# A Nanobody Against a Streptomyces GNAT-Family N-Acetyltransferase

The target is a GNAT family N-acetyltransferase from Streptomyces; the sequence shown may be one domain of it.

Target sequence: MKNEPLSIPKSVRFVGLSERALRALADGDLAGGSAEAGVALDEHFVGERARWIFGYRADQLAKDPSAAPWITRAAVSEPDGVVVGDAGFHGPPDEAGMVEVGYTVVPGYRRQGYARAMLRALLVRAAAEPGVRTVRARIGSDNTASLASIEGFGFTRVGEQGNERDGLTIVFEVPADAIQGGAPQRGCESLPGAAPQVRPRGPIETEAARRLADALKNE

Starting nanobody, numbered sequentially along the chain: QVKLQESGGGLVQPGESLTLSCAVSVRISDLLSLGWYRQAPGKQREMVASINYRGITNYLDSVKGRFTVSRDNTKNTVKLQMNSLKPEDTAIYYCNAIEPRSHNLYDYWGQGTQVTVSS

Computed backbone of the complex, before any changes:
């Protein structure tokens, strides 16, 4: 998180990604996905990791359409009208009323306050949802940008997953009724993107997907 | 929190079989992929077998036909059936899970279970 000079806070609105949009993106069809979403999506939305996630989300919607209001949406900057990332919950609240947030900023828009804007919008929504009692964020211990993005929103560390050898993830939670106001106590943005991602590569669905994964490991 | 616990390792003779099992602390239908990696002394960890959320499997060439990965959504387990074991299969075997997050994939690993194939 960088400490920017005082500025007008960034604002985003969300555009839903239908099952059709998600499947187009999973197939690498950026133009088709953009047409279906009604906004110009960034190339980041058809990167290898995005395609895997959006395929998974499309199947999630096919199996449980009630997930649609909770899962991934495109985040559009206001007043610029440009897609700056995506954000959403991993699914509807569980039996304890917990939802987990996830958000990603398009690389060219990082360190401009959009991560915090997306998180703020998700927290405001969570506070308004009657079935939500707790919001969870899971952040890799070396992901300083994401750790900074949650500062001032009332998150507390409640646990951890993994270990230092295989990657340590810190679990943060905030009660939904503690989100009033939604604004961070201090506006804080810092370092770019997540720490190095998966290194061994995750499993690949097909031989073609495996060859693509191998080609990308040299970047 | 995703936690993985392997079991079923041990010492066997060449040609024998073992079944590894991995208990998963979350609903495995919420995971993108589950699988098994192994690491022999002095070597890098390598993928052995995987099964994704659609049930599609993938195998290391040297184990194809001998090993079978499967999952049981009701028991929240993933298994590796290892048949016709060879000394070169000796390694620590790790259960692996991949959880999707917006544009990110996060790996989770078990502590490992030793498989030793003696001569």
């Amino acid at each position: 998180m960088k400490n920017e000079p005082l500025s007008i806070p960034k604002s985003v609105r969300f555009v839903g990604l239908s099952e059709r949009a998600l499947r187009a993106l999973a197939d690498g069809d950026l133009a088709g996905g953009s047409a279906e979403a009604g906004v110009a999506l960034d190339e980041h939305f058809v990167g290898e990791r995005a395609r895997w996630i959006f395929g998974y989300r499309a199947d999630q919607l096919a199996k449980d359409p009630s997930a649609a209001p909770w899962i991934t949406r495109a985040a559009v900057s206001e007043p610029d009208g440009v897609v700056v990332g995506d954000a959403g919950f991993h699914g509807p609240p569980d039996e304890a009323g917990m939802v987990e947030v996830g958000y990603t900023v398009v690389p060219g828009y990082r360190r401009q306050g959009y991560a915090r804007a997306m998180l703020r919008a998700l927290l405001v929504r969570a506070a308004a949802e009657p079935g939500v009692r707790t919001v969870r964020a899971r952040i890799g211990s070396d992901n300083t940008a994401s750790l900074a993005s949650i500062e001032g929103f009332g998150f507390t560390r409640v646990g951890e997953q993994g270990n230092e050898r295989d990657g340590l993830t810190i679990v943060f939670e905030v009660p939904a009724d503690a989100i009033q106001g939604g604004a961070p106590q201090r506006g804080c943005e810092s370092l770019p993107g997540a720490a190095p991602q998966v290194r061994p590569r995750g499993p690949i669905e097909t031989e073609a997907a495996r060859r693509l994964a191998d080609a990308l490991k040299n970047e | 929190q995703v936690k993985l616990q392997e079991s079923g390792g041990g010492l066997v003779q060449p040609g024998e079989s073992l079944t590894l099992s991995c208990a998963v602390s979350v609903r495995i239908s919420d995971l993108l992929s589950l699988g098994w990696y192994r690491q022999a002394p002095g070597k890098q960890r390598e993928m052995v077998a995987s099964i994704n959320y659609r049930g599609i499997t993938n195998y290391l060439d040297s184990v194809k036909g001998r090993f079978t990965v499967s999952r049981d959504n009701t028991k929240n387990t993933v298994k590796l059936q290892m048949n016709s074991l060879k000394p070169e299969d000796t390694a620590i075997y790790y259960c692996n899970a991949i959880e999707p997050r917006s544009h990110n994939l996060y790996d989770y690993w078990g502590q490992g279970t030793q498989v030793t194939v003696s001569s």

Every structure and every binding effect described here is a computer prediction, not a measurement.

## 1. N52D

The first change swaps asparagine for aspartate at binder position 52, in CDR2. The two side chains are nearly the same size, but aspartate carries a negative charge. The starting nanobody has no trustworthy modelled pose, so what N52 touches is unknown.

Bearing the N52D substitution, the binder is predicted to bind the target more strongly, and it becomes the running best. A usable pose now appears, yet D52 itself makes no lasting contact with the target in it. The contacts therefore do not explain the gain.

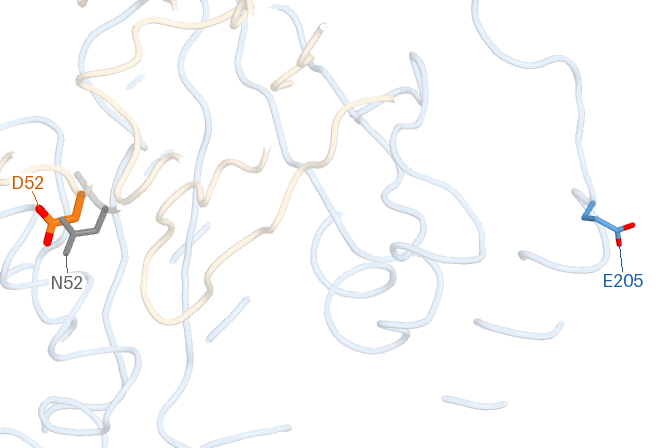
Close-up of N52D, with the old side chain in gray, the new one in orange and the target's E205 in blue. Only one of the repeated predictions is pictured each time, with dashes for its possible hydrogen bonds; the description keeps to bonds found in a majority of the models.

## 2. R54G

This candidate starts from the running best, with D52 in place, and replaces the binder's R54 with glycine. R54 is also in CDR2, where its long, positively charged side chain lies near the target's D59, a helix residue, with only slight contact.

Predicted affinity for the target after R54G: much reduced. The model no longer finds a pose it can trust, and the running best stands. Glycine removes both the charge and the reach of arginine, which may matter beside an acidic residue, though the original contact was slight.

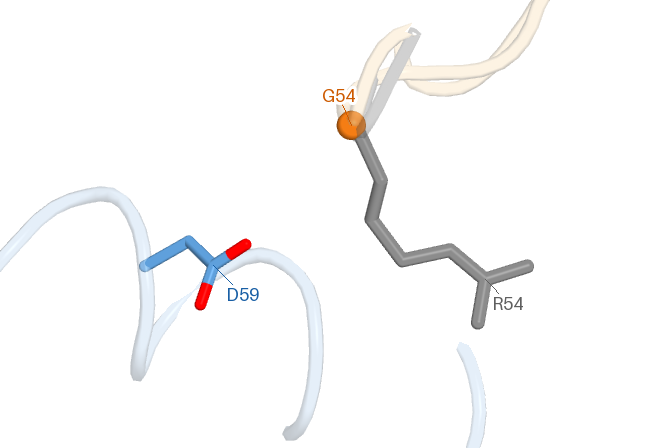
Close-up of R54G, with the variant laid onto the earlier design's pose beside the target's D59.

## 3. Y53P

Next to R54 in CDR2 sits the binder's Y53. In the running best its ring rests against G55, Y56 and D59 on a target helix. This candidate puts proline there.

The thing to know about Y53P is that it is predicted to weaken the interaction with the target greatly. No reliable pose remains, and the change is dropped. Proline has no aromatic ring to lay against Y56, which is a likely part of the loss.

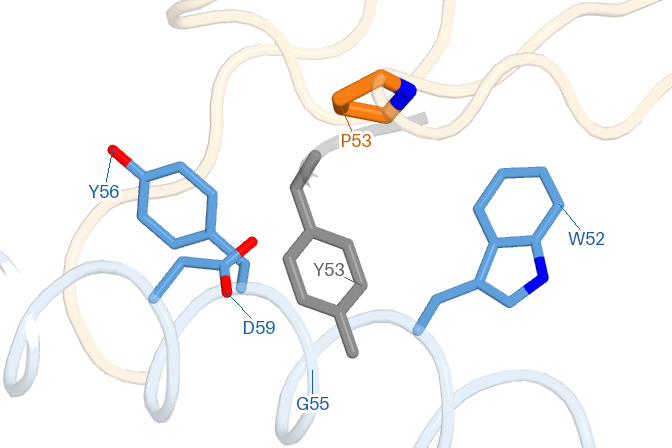
Close-up of Y53P, with the target's W52, G55, Y56 and D59.

## 4. Y53I

The same tyrosine, with the same three neighbors on the target, is now replaced by isoleucine, which is greasy and branched but not aromatic.

Bearing the Y53I substitution, the binder is predicted to bind the target far less strongly, and the running best is unchanged. Again no dependable pose is found. Since isoleucine keeps hydrophobic bulk, greasiness alone does not seem to be enough here; tyrosine's ring, its hydroxyl group or both may be needed.

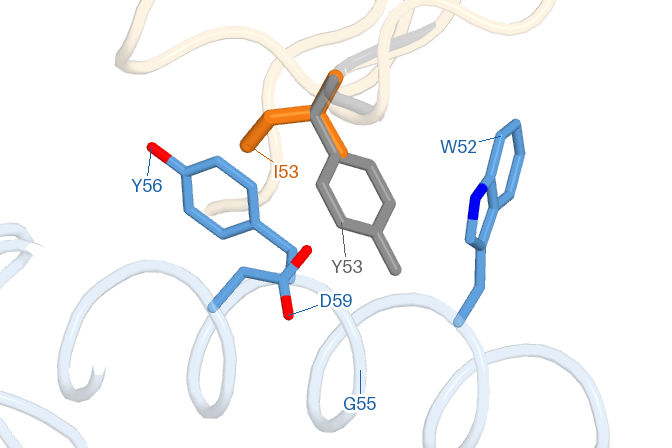
Close-up of Y53I, with the variant laid onto the earlier design's pose beside the target's W52, G55, Y56 and D59.

## 5. H103Q

Attention moves to CDR3. The binder's H103 nestles against the target's H44, A50, F54, D86 and T104, and hydrogen-bonds to D86. The change is to glutamine, which is polar but has no ring.

Predicted affinity for the target after H103Q: improved. The candidate becomes the running best, carrying D52 and Q103. Q103 keeps the hydrogen bond to D86 and the contacts with A50, F54, D86 and T104, while its backbone gains a hydrogen bond to R49. The contact with H44 goes, as does a hydrogen bond between the binder's Y108 and the target's Q161. A flexible chain may fit here more easily than a ring.

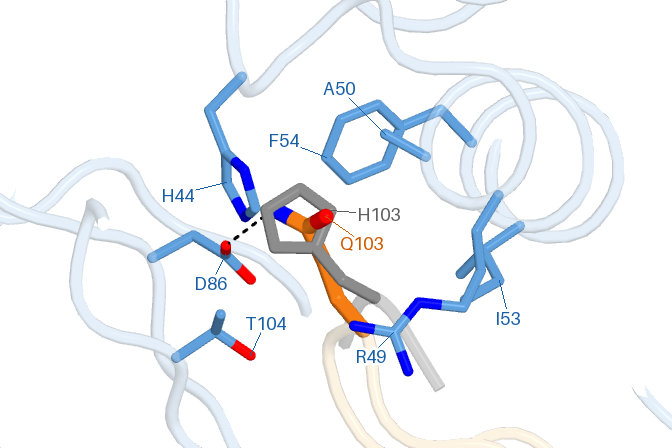
Close-up of H103Q, with the target's H44, R49, A50, I53, F54, D86 and T104.

## 6. R54Q

Back in CDR2, R54 is replaced by glutamine, which is polar but shorter and uncharged. In the present running best, R54 hydrogen-bonds to the backbone of the target's A215.

The thing to know about R54Q is that it is predicted to weaken the interaction with the target. The change is not kept. Q54 loses the link to A215 and has only a fleeting contact with D59. The shorter, neutral side chain probably cannot stand in for arginine's reach and charge.

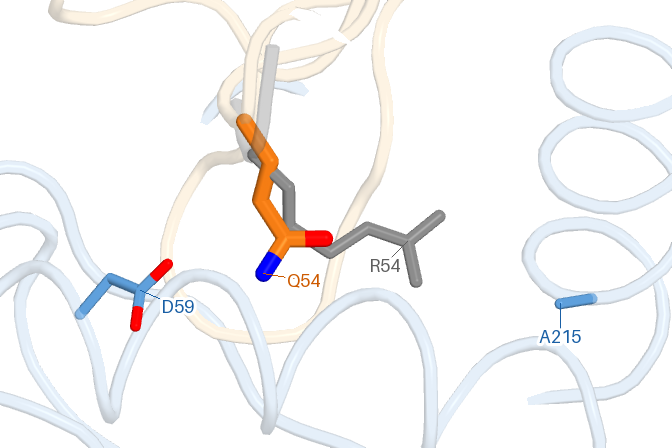
Close-up of R54Q, with the target's D59 and A215.

## 7. N104Q

The binder's N104, in CDR3, lightly grazes the target's R49, I53, Y103 and T104. Glutamine offers the same amide group on a chain one carbon longer.

Bearing the N104Q substitution, the binder is predicted to bind the target more strongly. It becomes the running best, now with D52, Q103 and Q104. Q104 grazes the same four residues as before, so the local contacts do not account for the gain. Elsewhere, Y37 now meets R211, D52 meets W52 of the target, and S102 hydrogen-bonds to the backbone of D86, while W109 loses its contact with D166. These shifts may contribute.

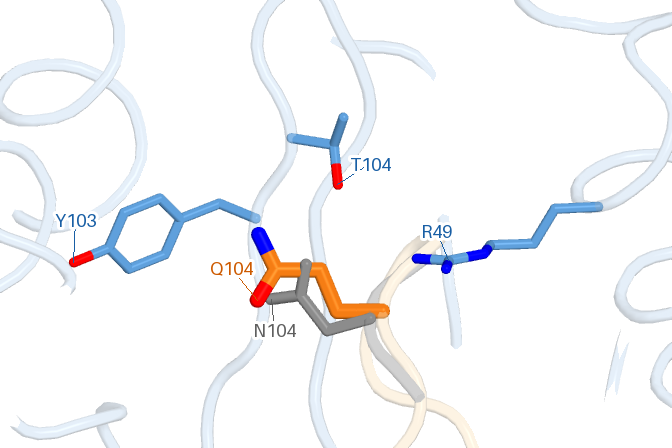
Close-up of N104Q, with the target's R49, Y103 and T104.

## 8. S33R

In CDR1, the binder's small S33 lies against the target's W52, a helix residue. This candidate replaces it with arginine, which is long and positively charged.

Predicted affinity for the target after S33R: reduced. The running best stays as it was. The pose shifts, and R33 now lies against the target's R211, placing two positive charges close together. D52 also loses its hydrogen bond to W52, and I56 and T57 lose their contacts with N218; Q1 gains contact with Q161, and W109 with D166. The larger side chain seems to disturb the neighborhood of W52, and charge repulsion may add to the cost.

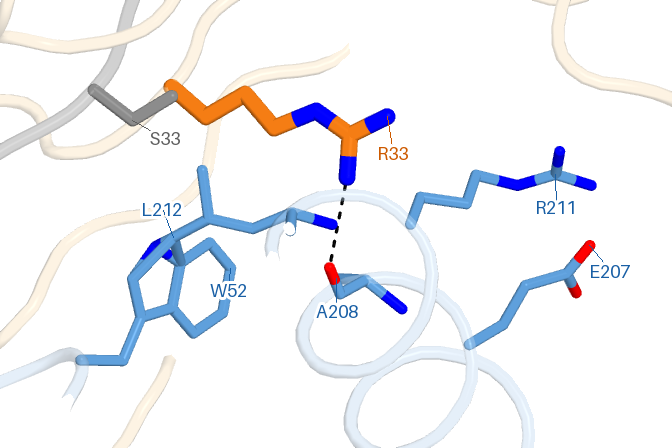
Close-up of S33R, with the target's W52, E207, A208, R211 and L212.

## 9. Q103L

Position 103 is changed again, from glutamine to leucine. In the running best, Q103 hydrogen-bonds to the target's H44 and D86, touches A50, F54, D86 and T104, and makes backbone hydrogen bonds to R49 and T104.

The thing to know about Q103L is that it is predicted to strengthen the interaction with the target. The new running best carries D52, L103 and Q104. The pose shifts; L103 keeps both backbone hydrogen bonds and nestles among H44, A50, I53, F54, D86 and T104. The side chain's hydrogen bonds are gone, as are a salt bridge from R54 to E219 and the contacts of Y37 with R211 and I56 with N218. A nonpolar side chain probably suits A50, I53 and F54 well enough to outweigh these losses.

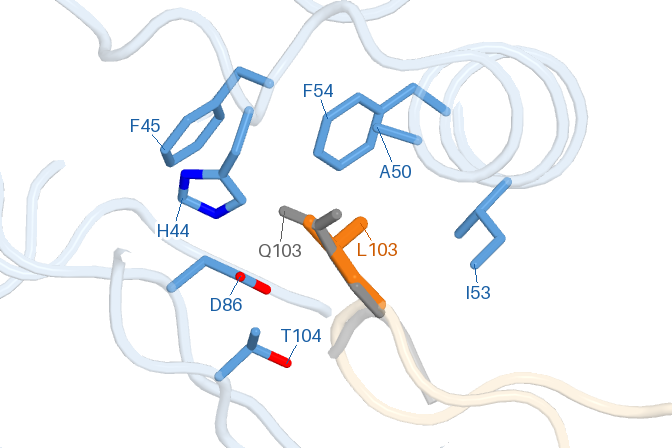
Close-up of Q103L, with the target's H44, F45, A50, I53, F54, D86 and T104.

## 10. S102P

Beside L103, the binder's S102 hydrogen-bonds to both the side chains and the backbones of the target's D86 and T104, and touches G102 and Y103. This candidate makes it proline.

Bearing the S102P substitution, the binder is predicted to bind the target less strongly, so the change is not carried forward. The pose shifts and P102 lies against F89, H90, E100, V101 and G102 instead. E99 gains a salt bridge with R138, N96 a hydrogen bond to R211 and Q1 a contact with Q161, but D52 loses W52 and R101 loses H90. Proline's side chain cannot hydrogen-bond, which likely explains part of the loss.

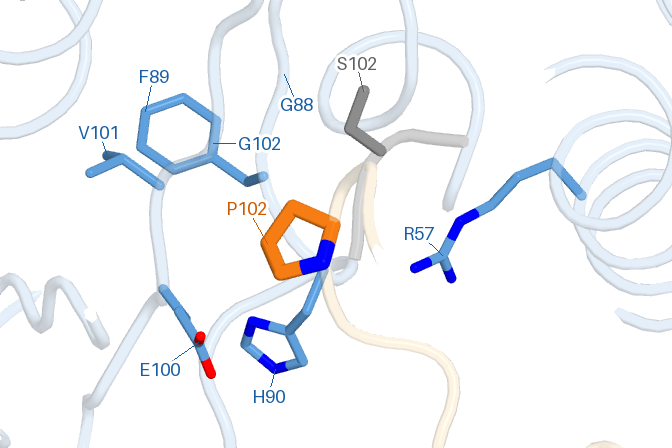
Close-up of S102P, with the old binder laid onto the new pose and the target's R57, G88, F89, H90, E100, V101 and G102.

## 11. S33R on the L103 background

The serine-to-arginine change at position 33 is tried again, now on the running best with L103. S33 still rests on the target's W52.

Predicted affinity for the target after S33R: reduced. The running best holds. This time R33 stays against W52, but the pose shifts and D52 loses both its hydrogen bond to W52 and its contact with it. R101 also leaves H90, while Q1, S29 and L32 gain contacts with Q161, Y56 and I53 respectively. No clash with R211 appears here, so repulsion alone cannot explain both results; crowding near W52 is a likelier common cause.

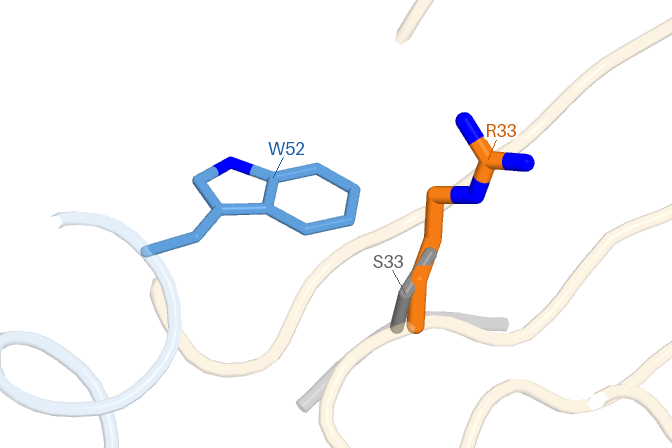
Close-up of S33R on the later background, with the target's W52.

## 12. E99Q

The binder's E99, in CDR3, has no lasting contact with the target in the running best. Glutamine is almost the same size but lacks the negative charge.

The thing to know about E99Q is that it is predicted to weaken the interaction with the target greatly. The pose is no longer trustworthy, and the change is discarded. The charge is the main thing lost, so it may matter, but the contacts do not show how.

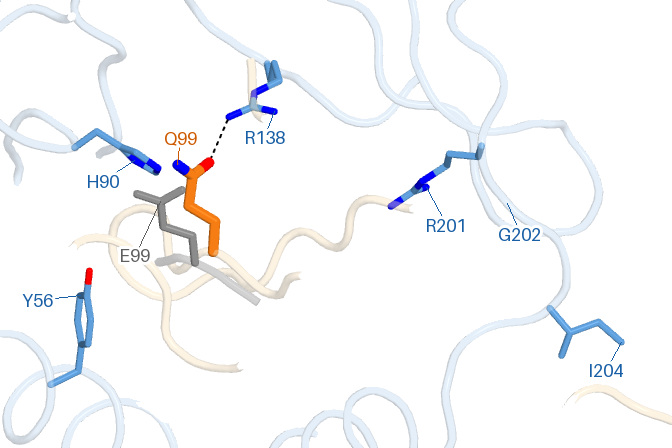
Close-up of E99Q, with the target's Y56, H90, R138, R201, G202 and I204.

## 13. S33V

Position 33 now receives valine, which is uncharged, nonpolar and only modestly larger than the serine that sits against the target's W52.

Bearing the S33V substitution, the binder is predicted to bind the target less strongly. The running best remains. V33 still touches W52, and E99, Y108 and W109 gain contacts with R138, Q161 and D166, yet the pose shifts and D52 again loses its hydrogen bond to W52. Even modest extra bulk may disturb this spot.

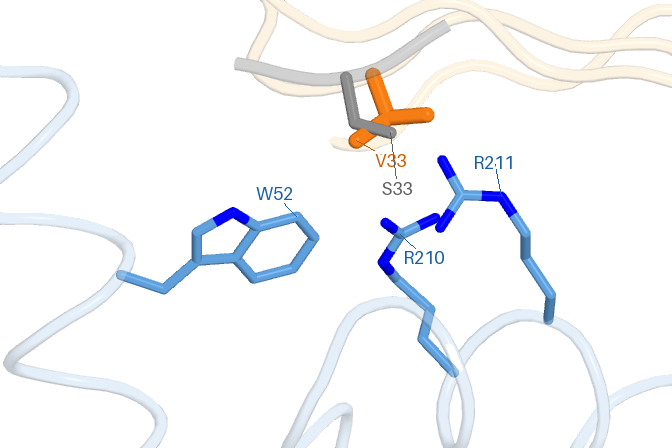
Close-up of S33V, with the target's W52, R210 and R211.

## 14. L103F

The leucine at 103, set among the target's H44, A50, I53, F54, D86 and T104, is exchanged for phenylalanine, which is also nonpolar but larger and aromatic.

Predicted affinity for the target after L103F: much reduced. L103 is retained. The pose shifts; F103 reaches F45 but loses I53, and its backbone keeps the hydrogen bond to R49 but not the one to T104. The rigid ring is probably too bulky for this site.

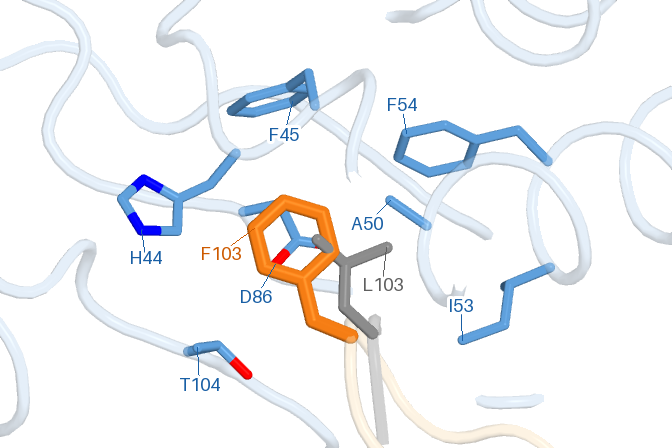
Close-up of L103F, with the target's H44, F45, A50, I53, F54, D86 and T104.

## 15. S102Y

S102, with its hydrogen bonds to the target's D86 and T104, is changed to tyrosine, which keeps a hydroxyl group but adds a large ring.

The thing to know about S102Y is that it is predicted to weaken the interaction with the target greatly. S102 stays. In the shifted pose, Y102 lies against A87, G88 and G102, and the hydrogen bonds to D86 and T104 are gone. D52 also loses W52, and P100 its backbone hydrogen bond to R57, while Q1, E99 and W109 gain contacts. Tyrosine is probably too large to place its hydroxyl where serine's was.

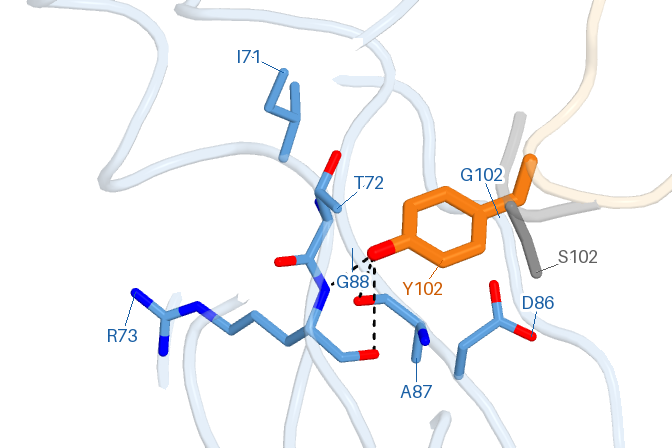
Close-up of S102Y, with the target's I71, T72, R73, D86, A87, G88 and G102.

## 16. S29G

The binder's S29, in CDR1, makes a hydrogen bond through its backbone to the target's K63. Glycine removes the side chain.

Bearing the S29G substitution, the binder is predicted to bind the target with about unchanged strength, and the running best is kept. The pose shifts, but G29 makes the same backbone hydrogen bond. Because the backbone makes this contact, the serine side chain is probably of little consequence.

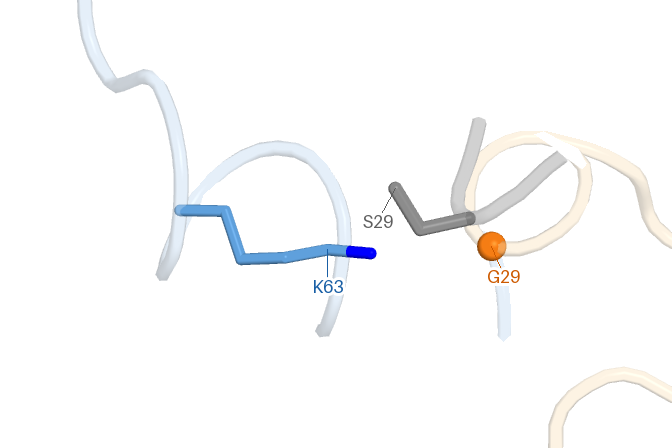
Close-up of S29G, with the target's K63.

## The overall best

The best design is the one reached with Q103L. It differs from the starting nanobody by N52D, H103L and N104Q, and is predicted to bind far more strongly.

Final sequence: QVKLQESGGGLVQPGESLTLSCAVSVRISDLLSLGWYRQAPGKQREMVASIDYRGITNYLDSVKGRFTVSRDNTKNTVKLQMNSLKPEDTAIYYCNAIEPRSLQLYDYWGQGTQVTVSS

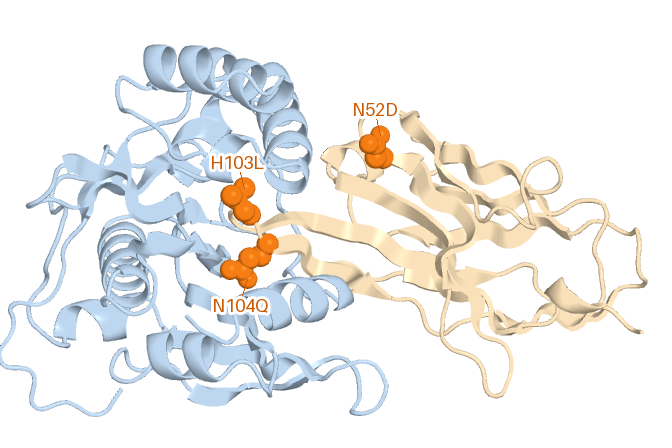
The whole final complex, with the target in pale blue, the binder in pale orange and the side chains that differ from the start as orange spheres.

## What this target wants from a binder

The predictions favor a CDR3 that sets a compact, flexible, nonpolar side chain at 103, among the target's A50, I53 and F54. Leucine outranks glutamine there, glutamine outranks histidine, and phenylalanine fares badly, so rings are best avoided. Next to it, a small hydroxyl side chain at 102 is favored for hydrogen bonds to D86 and T104; proline loses them, and so does bulky tyrosine. At 104, glutamine is preferred to asparagine, for reasons the contacts leave unclear.

In CDR2, the predictions favor tyrosine at 53, against the helix around Y56; neither proline nor isoleucine replaces it. Arginine is preferred at 54, although its partners change from pose to pose and glycine and glutamine were tried only before L103 arrived. Aspartate at 52 is favored over asparagine, and in the final model it hydrogen-bonds to the target's W52.

In CDR1, position 33 should stay small: arginine and valine both lower the predicted strength, and both disturb the bond between D52 and W52. Position 29 appears tolerant, since its backbone does the work. E99 is best left acidic, though its role is unexplained.

Other contacts in the final model, such as D30 with K63, R45 with D166 and R101 with E100, pair opposite charges. They are sensible to preserve, but no change tested them directly.